Researcher: The target is small ribosomal subunit protein bS6 from Chloroflexota, possibly just one domain of it. The site is a patch of loops bordered by helices and a strand, and the binder is a nanobody, numbered sequentially along its chain.

Target sequence: MDQIRKYELVMAITPMSNEDEINSVLEKIESYINKNGGELTERDNWGIKRLSYPIQKSNEGNYVRTLFSLQASAVKELEVMLNLTEEVLLHMVSKV

Starting nanobody: EVQLVESGGGLVQAGGSLRLSCVASGIIISRRVMAWYRQPPGNERDWVATIFRDRTKYADSVKGRFTVSRDNAKNTLYLQMNSLEPEDTATYYCWDFRHQIWGQGTLVTVSS

Predicted complex (target, then binder):
């Protein structure tokens, strides 16, 4: 039983990306959610933030928080897509 | 498996030049956010330069002297270091921001 649930995506986009590249990533995520029967409900641009250390983790990134609804199986595919998206340094999807 | 192998370090006189190489396997360097870091003896690793696509950034201490570049055919990241100073003495590492992987490093010693 794969029900639609609410999720939070937090992702870090490399600060080396320009505005068009950032917008393209955001549009790709929204399009994927919409095409798979979900809905993006909120997007917050947190701006440039710095993680603690470059060892084992990304140091700096443009952080974007997205609230959305989607089926759990489609969330797994979203995470695969994010892993292949080179502008995205890290991501974390959590149930809300 | 992702591996990064640095080479090209050595002993050089102040004012000299060196080119460092970082050969990658398991990733395509030309599509990655890649960086050079350095660790001076007894100190923490310091950021040197970052490259993504056609864009580069440099630490103030190396700007105008160092150039980062890529060779897509060889899947290799380069750091051209000119006008070397004793303060540039360090072990140099390449870095893949996505996989957060260090290479083994290559030692650069700049003598007076």
């Amino acid at each position: 039983m794969d029900q639609i649930r609410k999720y939070e995506l937090v992702m870090a986009i490399t600060p080396m990306s320009n505005e068009d590249e950032i917008n393209s990533v955001l549009e790709k995520i929204e399009s994927y959610i919409n095409k798979n029967g979900g809905e993006l409900t909120e997007r917050d641009n947190w701006g440039i933030k710095r993680l603690s250390y470059p060892i084992q983790k990304s140091n700096e990134g443009n952080y974007v928080r997205t609230l959305f609804s989607l089926q759990a199986s489609a969330v797994k595919e979203l995470e695969v897509m994010l892993n292949l998206t080179e502008e995205v340094l890290l991501h974390m999807v959590s149930k809300v | 498996e992702v591996q990064l192998v640095e080479s090209g370090g050595g002993l050089v006189q102040a004012g000299g030049s060196l080119r460092l190489s970082c050969v990658a396997s398991g990733i395509i360097i030309s599509r990655r956010v890649m960086a050079w870091y350095r660790q001076p003896p007894g100190n923490e690793r310091d950021w040197v330069a970052t490259i993504f696509r056609d864009r580069t950034k440099y630490a103030d201490s190396v700007k105008g002297r160092f150039t980062v570049s890529r060779d897509n055919a060889k899947n290799t990241l380069y750091l051209q270091m000119n006008s070397l100073e004793p303060e540039d003495t360090a072990t140099y590492y390449c870095w893949d921001f996505r996989h957060q992987i260090w290479g083994q490093g290559t030692l650069v010693t700049v003598s007076s």

Modeller: Every structure and outcome here is computed, and none is measured. Each mutant is made from the best design so far and compared with it.

Researcher: The first mutant has lysine in place of Phe52, histidine in place of Arg55 and phenylalanine in place of Trp95. Phe52 packs on target Thr14, Met16 and Glu87, Arg55 bonds to Met16's backbone and Glu21, and Trp95 grazes target Lys57. What would you expect for binding?

Modeller: Probably much weaker binding, with no reliable pose. Losing both an aromatic cover for Met16 and a salt bridge could explain it, though the swaps aren't separated.

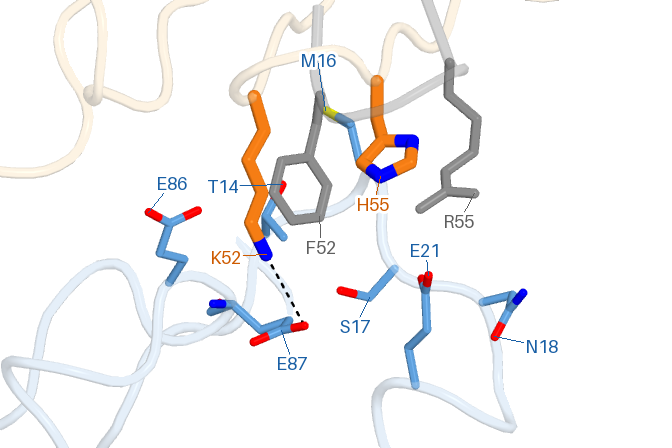
Lysine at 52 and histidine at 55 near target Thr14, Met16, Glu21 and Glu87, with old side chains gray, new ones orange and target residues blue. The close-ups each come from a single predicted structure, whose polar contacts are dashed; some don't hold up in repeat predictions, and the text doesn't count them.

Researcher: Any penalty from valine in place of Phe97 and arginine in place of His99? In CDR3, Phe97 rests on target Leu89, while His99 has no lasting contact.

Modeller: Yes, a predicted penalty. Valine still meets Leu89, and the arginine finds no steady partner. Binder Arg32 gains a salt bridge to target Glu86, while Gln100 stops packing on target Lys57. These contacts don't clearly explain the loss.

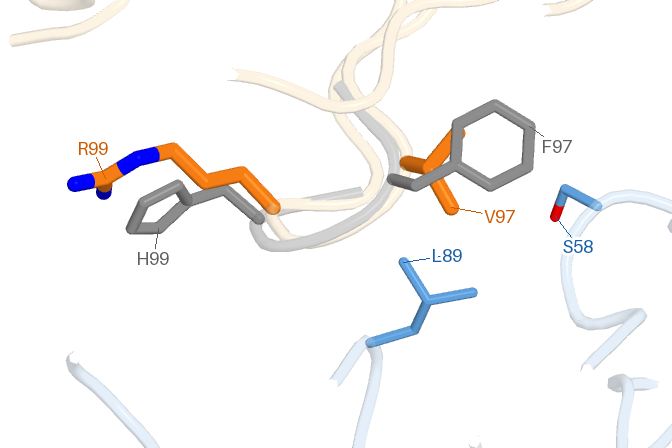
Valine at 97 and arginine at 99, with target Ser58 and Leu89.

Researcher: Would serine in place of Arg53, threonine in place of Arg55 and serine in place of Arg98 mature affinity? The first two arginines pair with target Glu21, Arg53 also with Glu87, and Arg98 bonds to the backbone of target Leu82, Asn83 and Val88.

Modeller: No, predicted affinity erodes sharply, and the pose becomes uncertain. Short, neutral side chains presumably lack the reach and charge for those bonds.

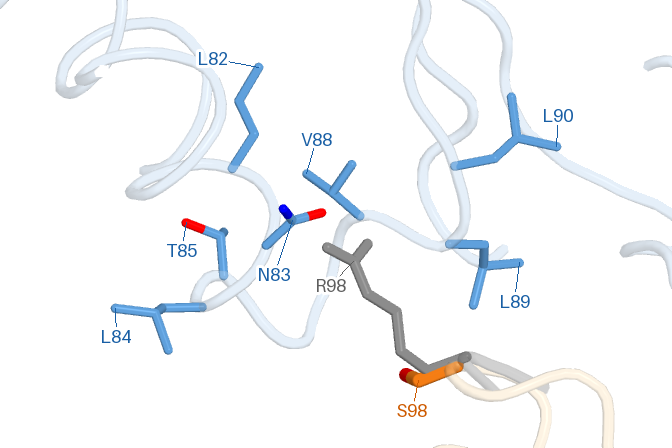
Serine at 98, overlaid on the earlier pose, near target Leu82, Asn83 and Val88.

Researcher: Do valine in place of Phe97, lysine in place of Arg98 and arginine in place of Gln100 bring stronger binding? The old residues meet target Leu89, the Leu82 to Val88 backbone, and Lys57, respectively.

Modeller: Yes, stronger binding is predicted, and this becomes the best design so far. Lys98 keeps the backbone bonds, adds target Thr85 and packs along the loop. Arg100 bonds to target Asn59, and binder Arg32 pairs with Glu86. Lysine's compact charged tip may suit the backbone oxygens, but no swap can take sole credit.

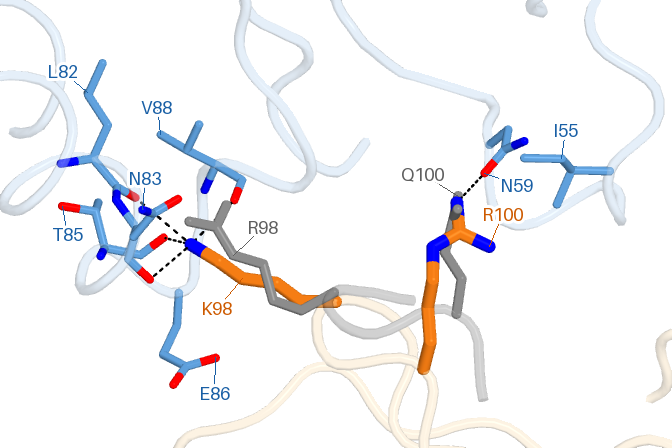
Lysine at 98 and arginine at 100, with target Asn59, Leu82, Asn83, Thr85 and Val88.

Researcher: What should tryptophan in place of Arg53 do? That CDR2 arginine bridges target Glu21 and Glu87.

Modeller: Probably weaken binding. Tryptophan only brushes Glu21, and the salt bridges are gone, suggesting that this acidic spot prefers charge to bulk.

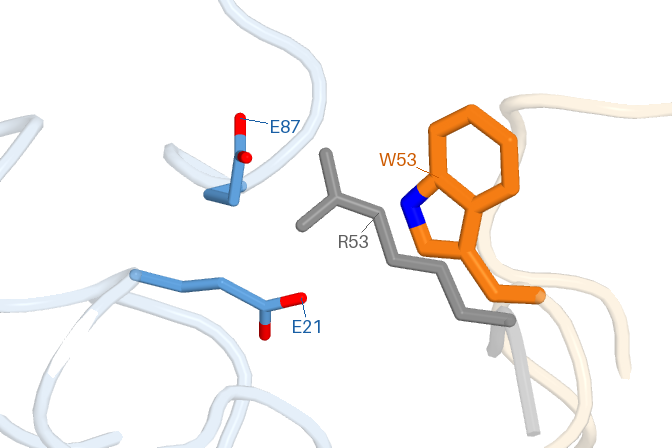
Tryptophan at 53, with target Glu21 and Glu87.

Researcher: Any penalty from tyrosine in place of Arg55, which bonds to target Met16's backbone, pairs with Glu21 and lies against Met16 and Asn18?

Modeller: Yes, a large predicted one, with no dependable pose. This swap stands alone, so the position matters. A rigid, neutral ring probably cannot serve both the backbone and the acid.

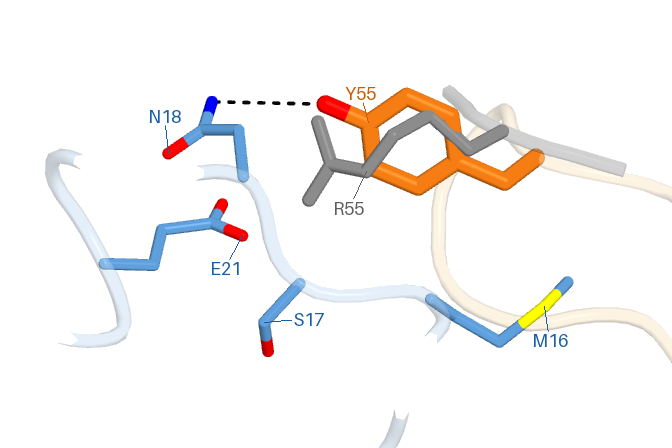
Tyrosine at 55, with target Met16, Asn18 and Glu21.

Researcher: Would proline in place of Thr50, aspartate in place of Thr56 and asparagine in place of Lys98 mature affinity? Thr50 packs on target Met16, Thr56 grazes it, and Lys98 holds the Leu82 to Val88 backbone.

Modeller: No, modelled affinity falls steeply, and the placement is unreliable. Asparagine may be too short, proline may distort its strand, and aspartate adds negative charge facing an acidic site. Any could contribute.

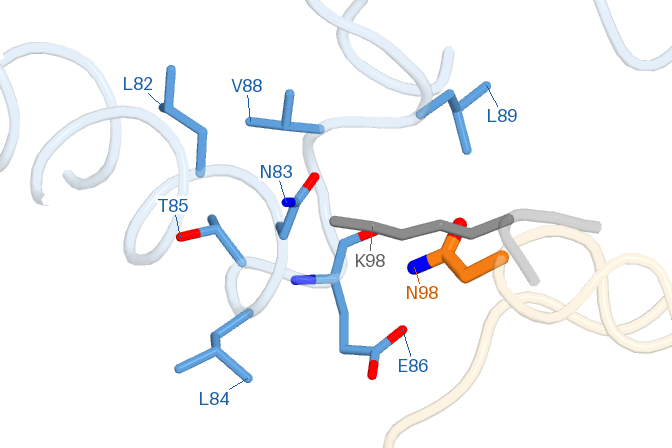
Asparagine at 98, overlaid on the earlier pose, near target Leu82, Thr85 and Val88.

Researcher: Do lysine in place of Arg32 and arginine in place of His99 strengthen binding? Arg32, in CDR1, pairs with target Glu86, which His99 only skims.

Modeller: Yes, the prediction improves, and both swaps carry forward. Lys32 and Arg99 each form a salt bridge with Glu86, while Arg100 loses target Asn59. The added pairing might help, but arginine at 99 was also in an earlier, weaker mutant, so context or Lys32 may matter.

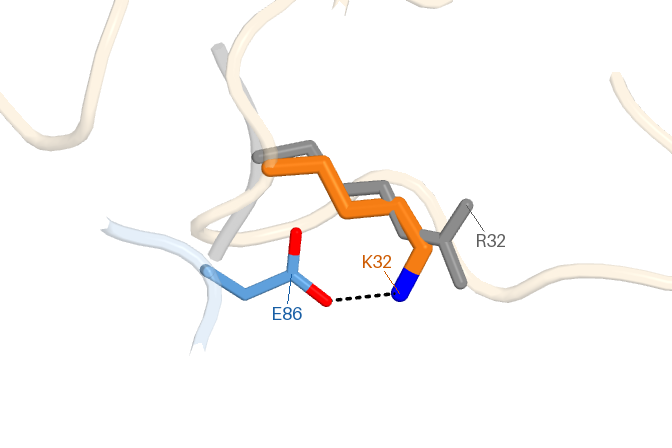
Lysine at 32, with target Glu86.

Researcher: What do you expect from serine in place of Thr50, leucine in place of Thr56 and glycine in place of Arg99? The threonines border target Met16, and Arg99 pairs with Glu86.

Modeller: Probably no real change in binding, so they aren't kept. Serine still packs on Met16, leucine hardly reaches it, and glycine gives up the salt bridge, which seems dispensable.

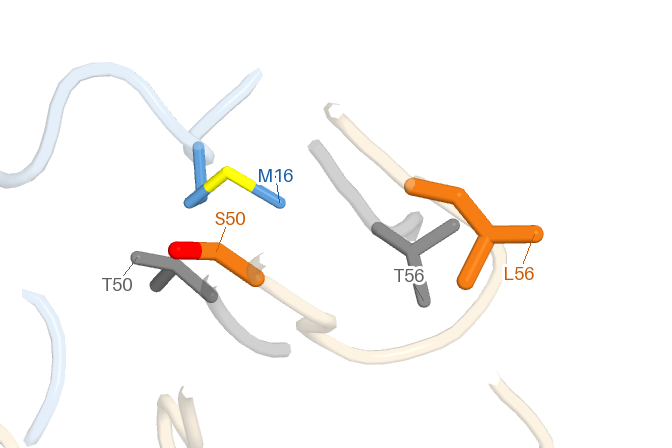
Serine at 50 and leucine at 56, with target Met16.

Researcher: Any penalty from just glutamine in place of Arg99, that partner of target Glu86?

Modeller: None predicted, and no bonus either. Glutamine makes no steady contact, while binder Val33 and Phe52 now pack on Glu86. The salt bridge alone therefore seems unlikely to explain the earlier gain.

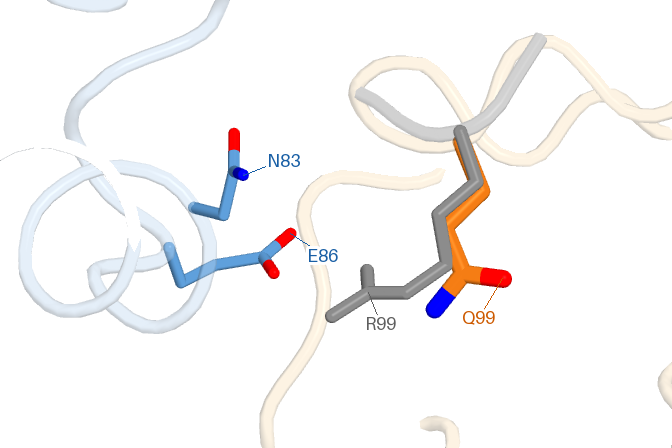
Glutamine at 99, with target Asn83 and Glu86.

Researcher: Would threonine in place of Ile51, arginine in place of Phe52 and glycine in place of Arg100 mature affinity? Ile51 skims target Met16, Phe52 covers Thr14, Met16 and Glu87, and Arg100 rests on target Gln56.

Modeller: No, predicted affinity drops heavily, without a credible pose. Both mutants with a charge at 52 fare badly, hinting that Met16 wants a nonpolar neighbour, though neither isolates that swap.

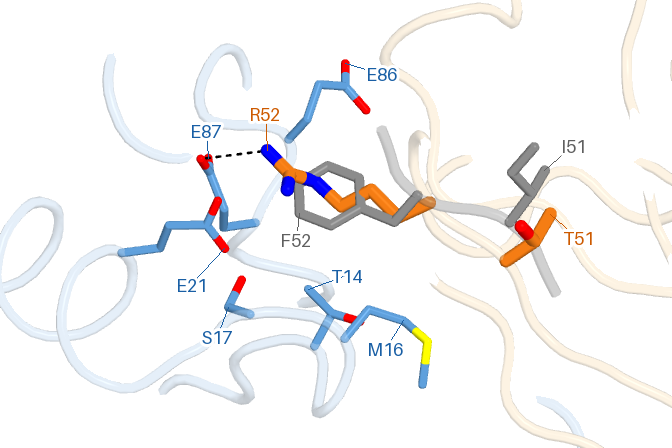
Arginine at 52 and threonine at 51, with target Thr14, Met16 and Glu87.

Researcher: Do tyrosine in place of Arg31, lysine in place of Arg55 and lysine in place of Arg100 strengthen binding? Arg31 grazes target Glu86, Arg55 bonds to Met16 and Glu21, and Arg100 packs on Gln56.

Modeller: No, modelled binding weakens. Lys55 preserves the backbone bond and salt bridge, Tyr31 stays peripheral, and Lys100 leaves Gln56, only brushing target Leu89. That lost packing might contribute, but the cause is unclear.

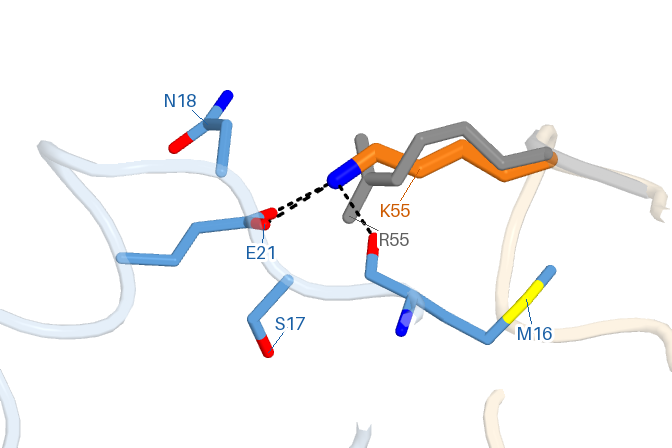
Lysine at 55, with target Met16, Asn18 and Glu21.

Researcher: What should tyrosine in place of Thr50 and tyrosine in place of Arg53 do? Thr50 sits against target Met16, and Arg53 bridges Glu21 and Glu87.

Modeller: Probably weaken binding greatly; the model cannot place the nanobody with confidence. An aromatic at 53 again removes the charge, and a ring at 50 may crowd Met16.

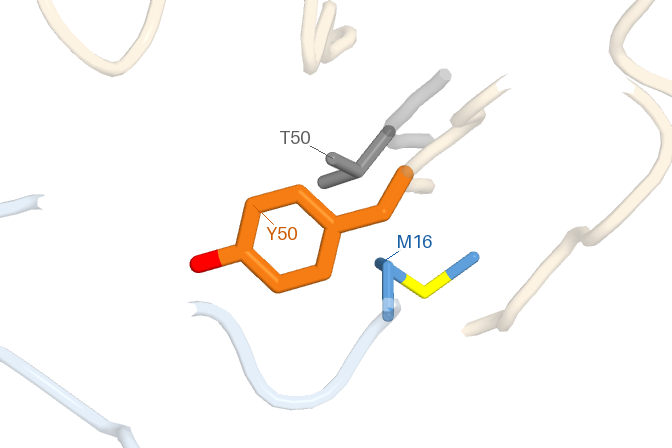
Tyrosine at 50, with target Met16.

Researcher: Any penalty from arginine in place of the binder's Lys57, which lies on target Met16?

Modeller: Neither penalty nor bonus is predicted. Arginine packs there too, probably through its similar hydrocarbon stem.

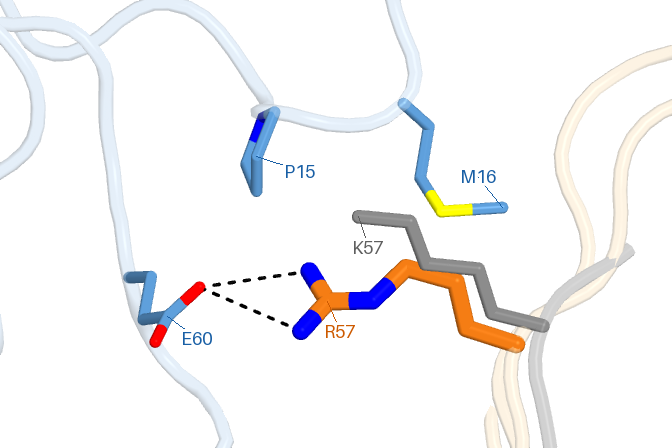
Arginine at 57, with target Pro15, Met16 and Glu60.

Researcher: Would isoleucine in place of Lys98 and asparagine in place of Arg100 mature affinity? Lys98 bonds to the backbone of target Leu82, Thr85 and Val88, and Arg100 meets Gln56.

Modeller: No, computed affinity erodes badly, and no pose is trustworthy. Isoleucine's side chain cannot donate hydrogen bonds, a likely cause, though the swap at 100 may add to it.

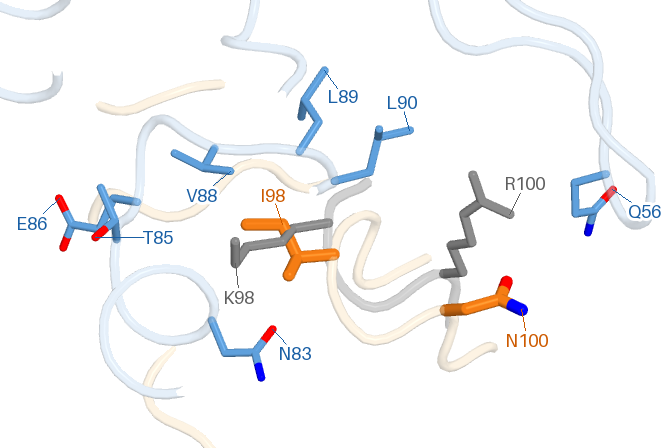
Isoleucine at 98 and asparagine at 100, with target Gln56, Thr85, Val88 and Leu89.

Researcher: Does leucine in place of Ile51, at the fringe of target Met16, strengthen binding?

Modeller: No, predicted binding matches the best design so far. Leucine is chemically similar and just as marginal to the interface.

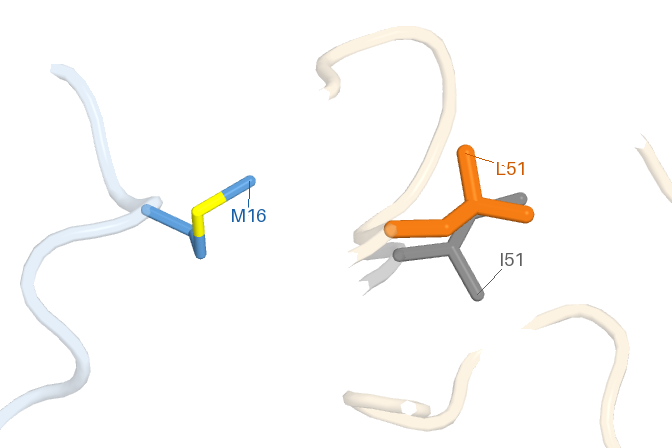
Leucine at 51, with target Met16.

Researcher: What do you expect from serine in place of Thr56 and leucine in place of Lys57? The first skims target Met16, and the second packs on it.

Modeller: Probably nothing much for binding. Both contacts persist, suggesting that binder position 57 contributes packing more than charge.

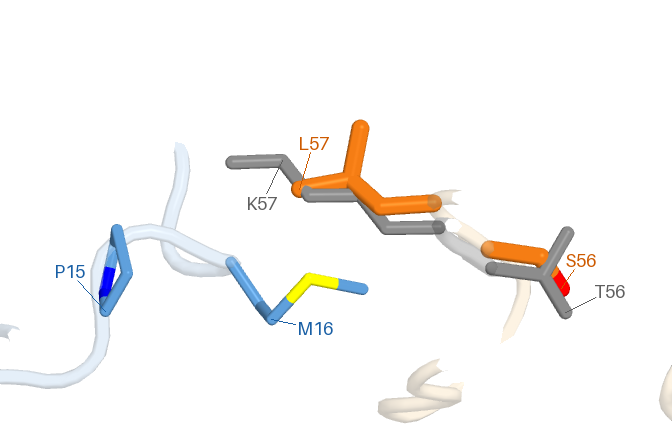
Leucine at 57 and serine at 56, with target Pro15 and Met16.

Researcher: Any penalty from tyrosine in place of Lys98, which bonds to the target's Leu82 to Val88 backbone and packs on Asn83, Glu86 and Leu89?

Modeller: Yes, a severe predicted penalty from this swap alone, with no settled pose. A bulky ring and a hydroxyl probably cannot replace a flexible positive group among backbone oxygens.

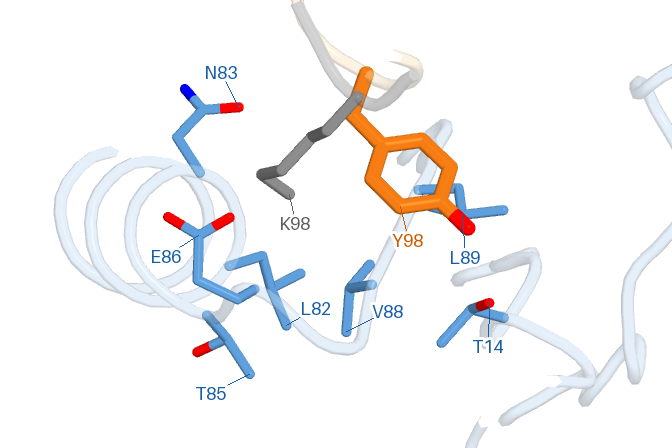
Tyrosine at 98, overlaid on the earlier pose, near target Leu82, Thr85, Val88 and Leu89.

Researcher: Would glutamate in place of Arg31, which only grazes target Glu86, mature affinity?

Modeller: Yes, predicted affinity rises, and the swap is kept. Glu31 remains peripheral, while binder Phe52 gains packing on Glu86. The contacts don't really explain the gain; easing repulsion among the binder's positive residues is one guess.

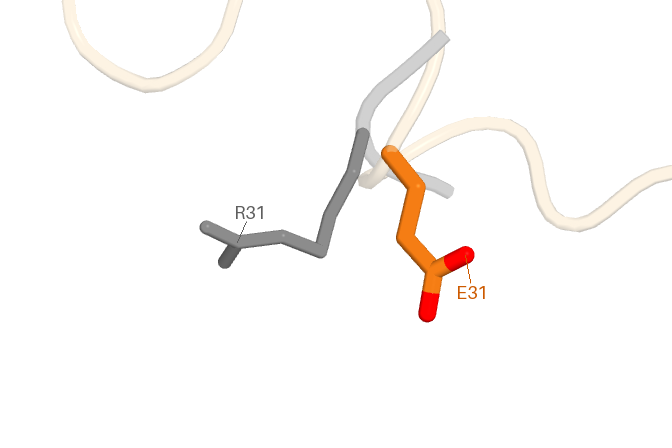
Glutamate at 31, with no target residue close enough to draw.

Researcher: Which design is best overall?

Modeller: That one, with Glu31, Lys32, Val97, Lys98, Arg99 and Arg100. Its predicted binding is far better than the start's, and its modelled interface is confident.

Final nanobody: EVQLVESGGGLVQAGGSLRLSCVASGIIISEKVMAWYRQPPGNERDWVATIFRDRTKYADSVKGRFTVSRDNAKNTLYLQMNSLEPEDTATYYCWDVKRRIWGQGTLVTVSS

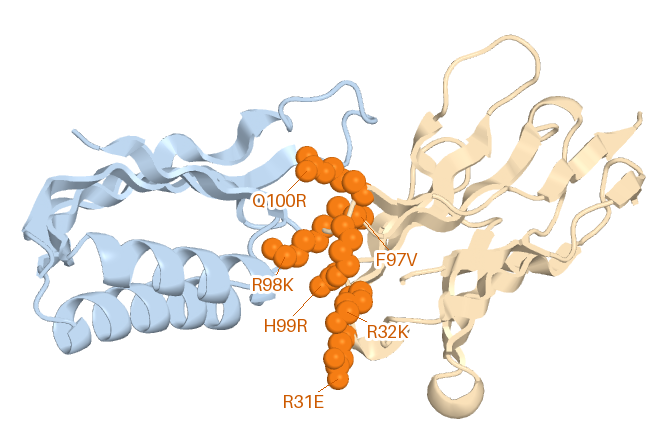
The whole final complex, with the target pale blue, the binder pale orange and side chains that differ from the start as orange spheres.

Researcher: So what does this target want?

Modeller: The predictions favor long, positive side chains at binder positions 53, 55 and 98. Arg53 serves target Glu21 and Glu87, Arg55 serves Glu21 and Met16's backbone, and Lys98 reaches the backbone of Leu82, Thr85 and Val88.

They also favor packing around target Thr14 and Met16, with phenylalanine at binder position 52, a small residue at 50 and a hydrocarbon stem at 57. Val97 suffices against target Leu89, and Lys32 sits against Glu86. Positions 51, 56 and 99 tolerate some variation, and glutamate is preferred to arginine at 31.

The clearest thing to avoid is an aromatic at 53, 55 or 98. Short neutral residues there, a charge at 52, and proline or tyrosine at 50 also look unfavorable, though they appear only alongside other swaps.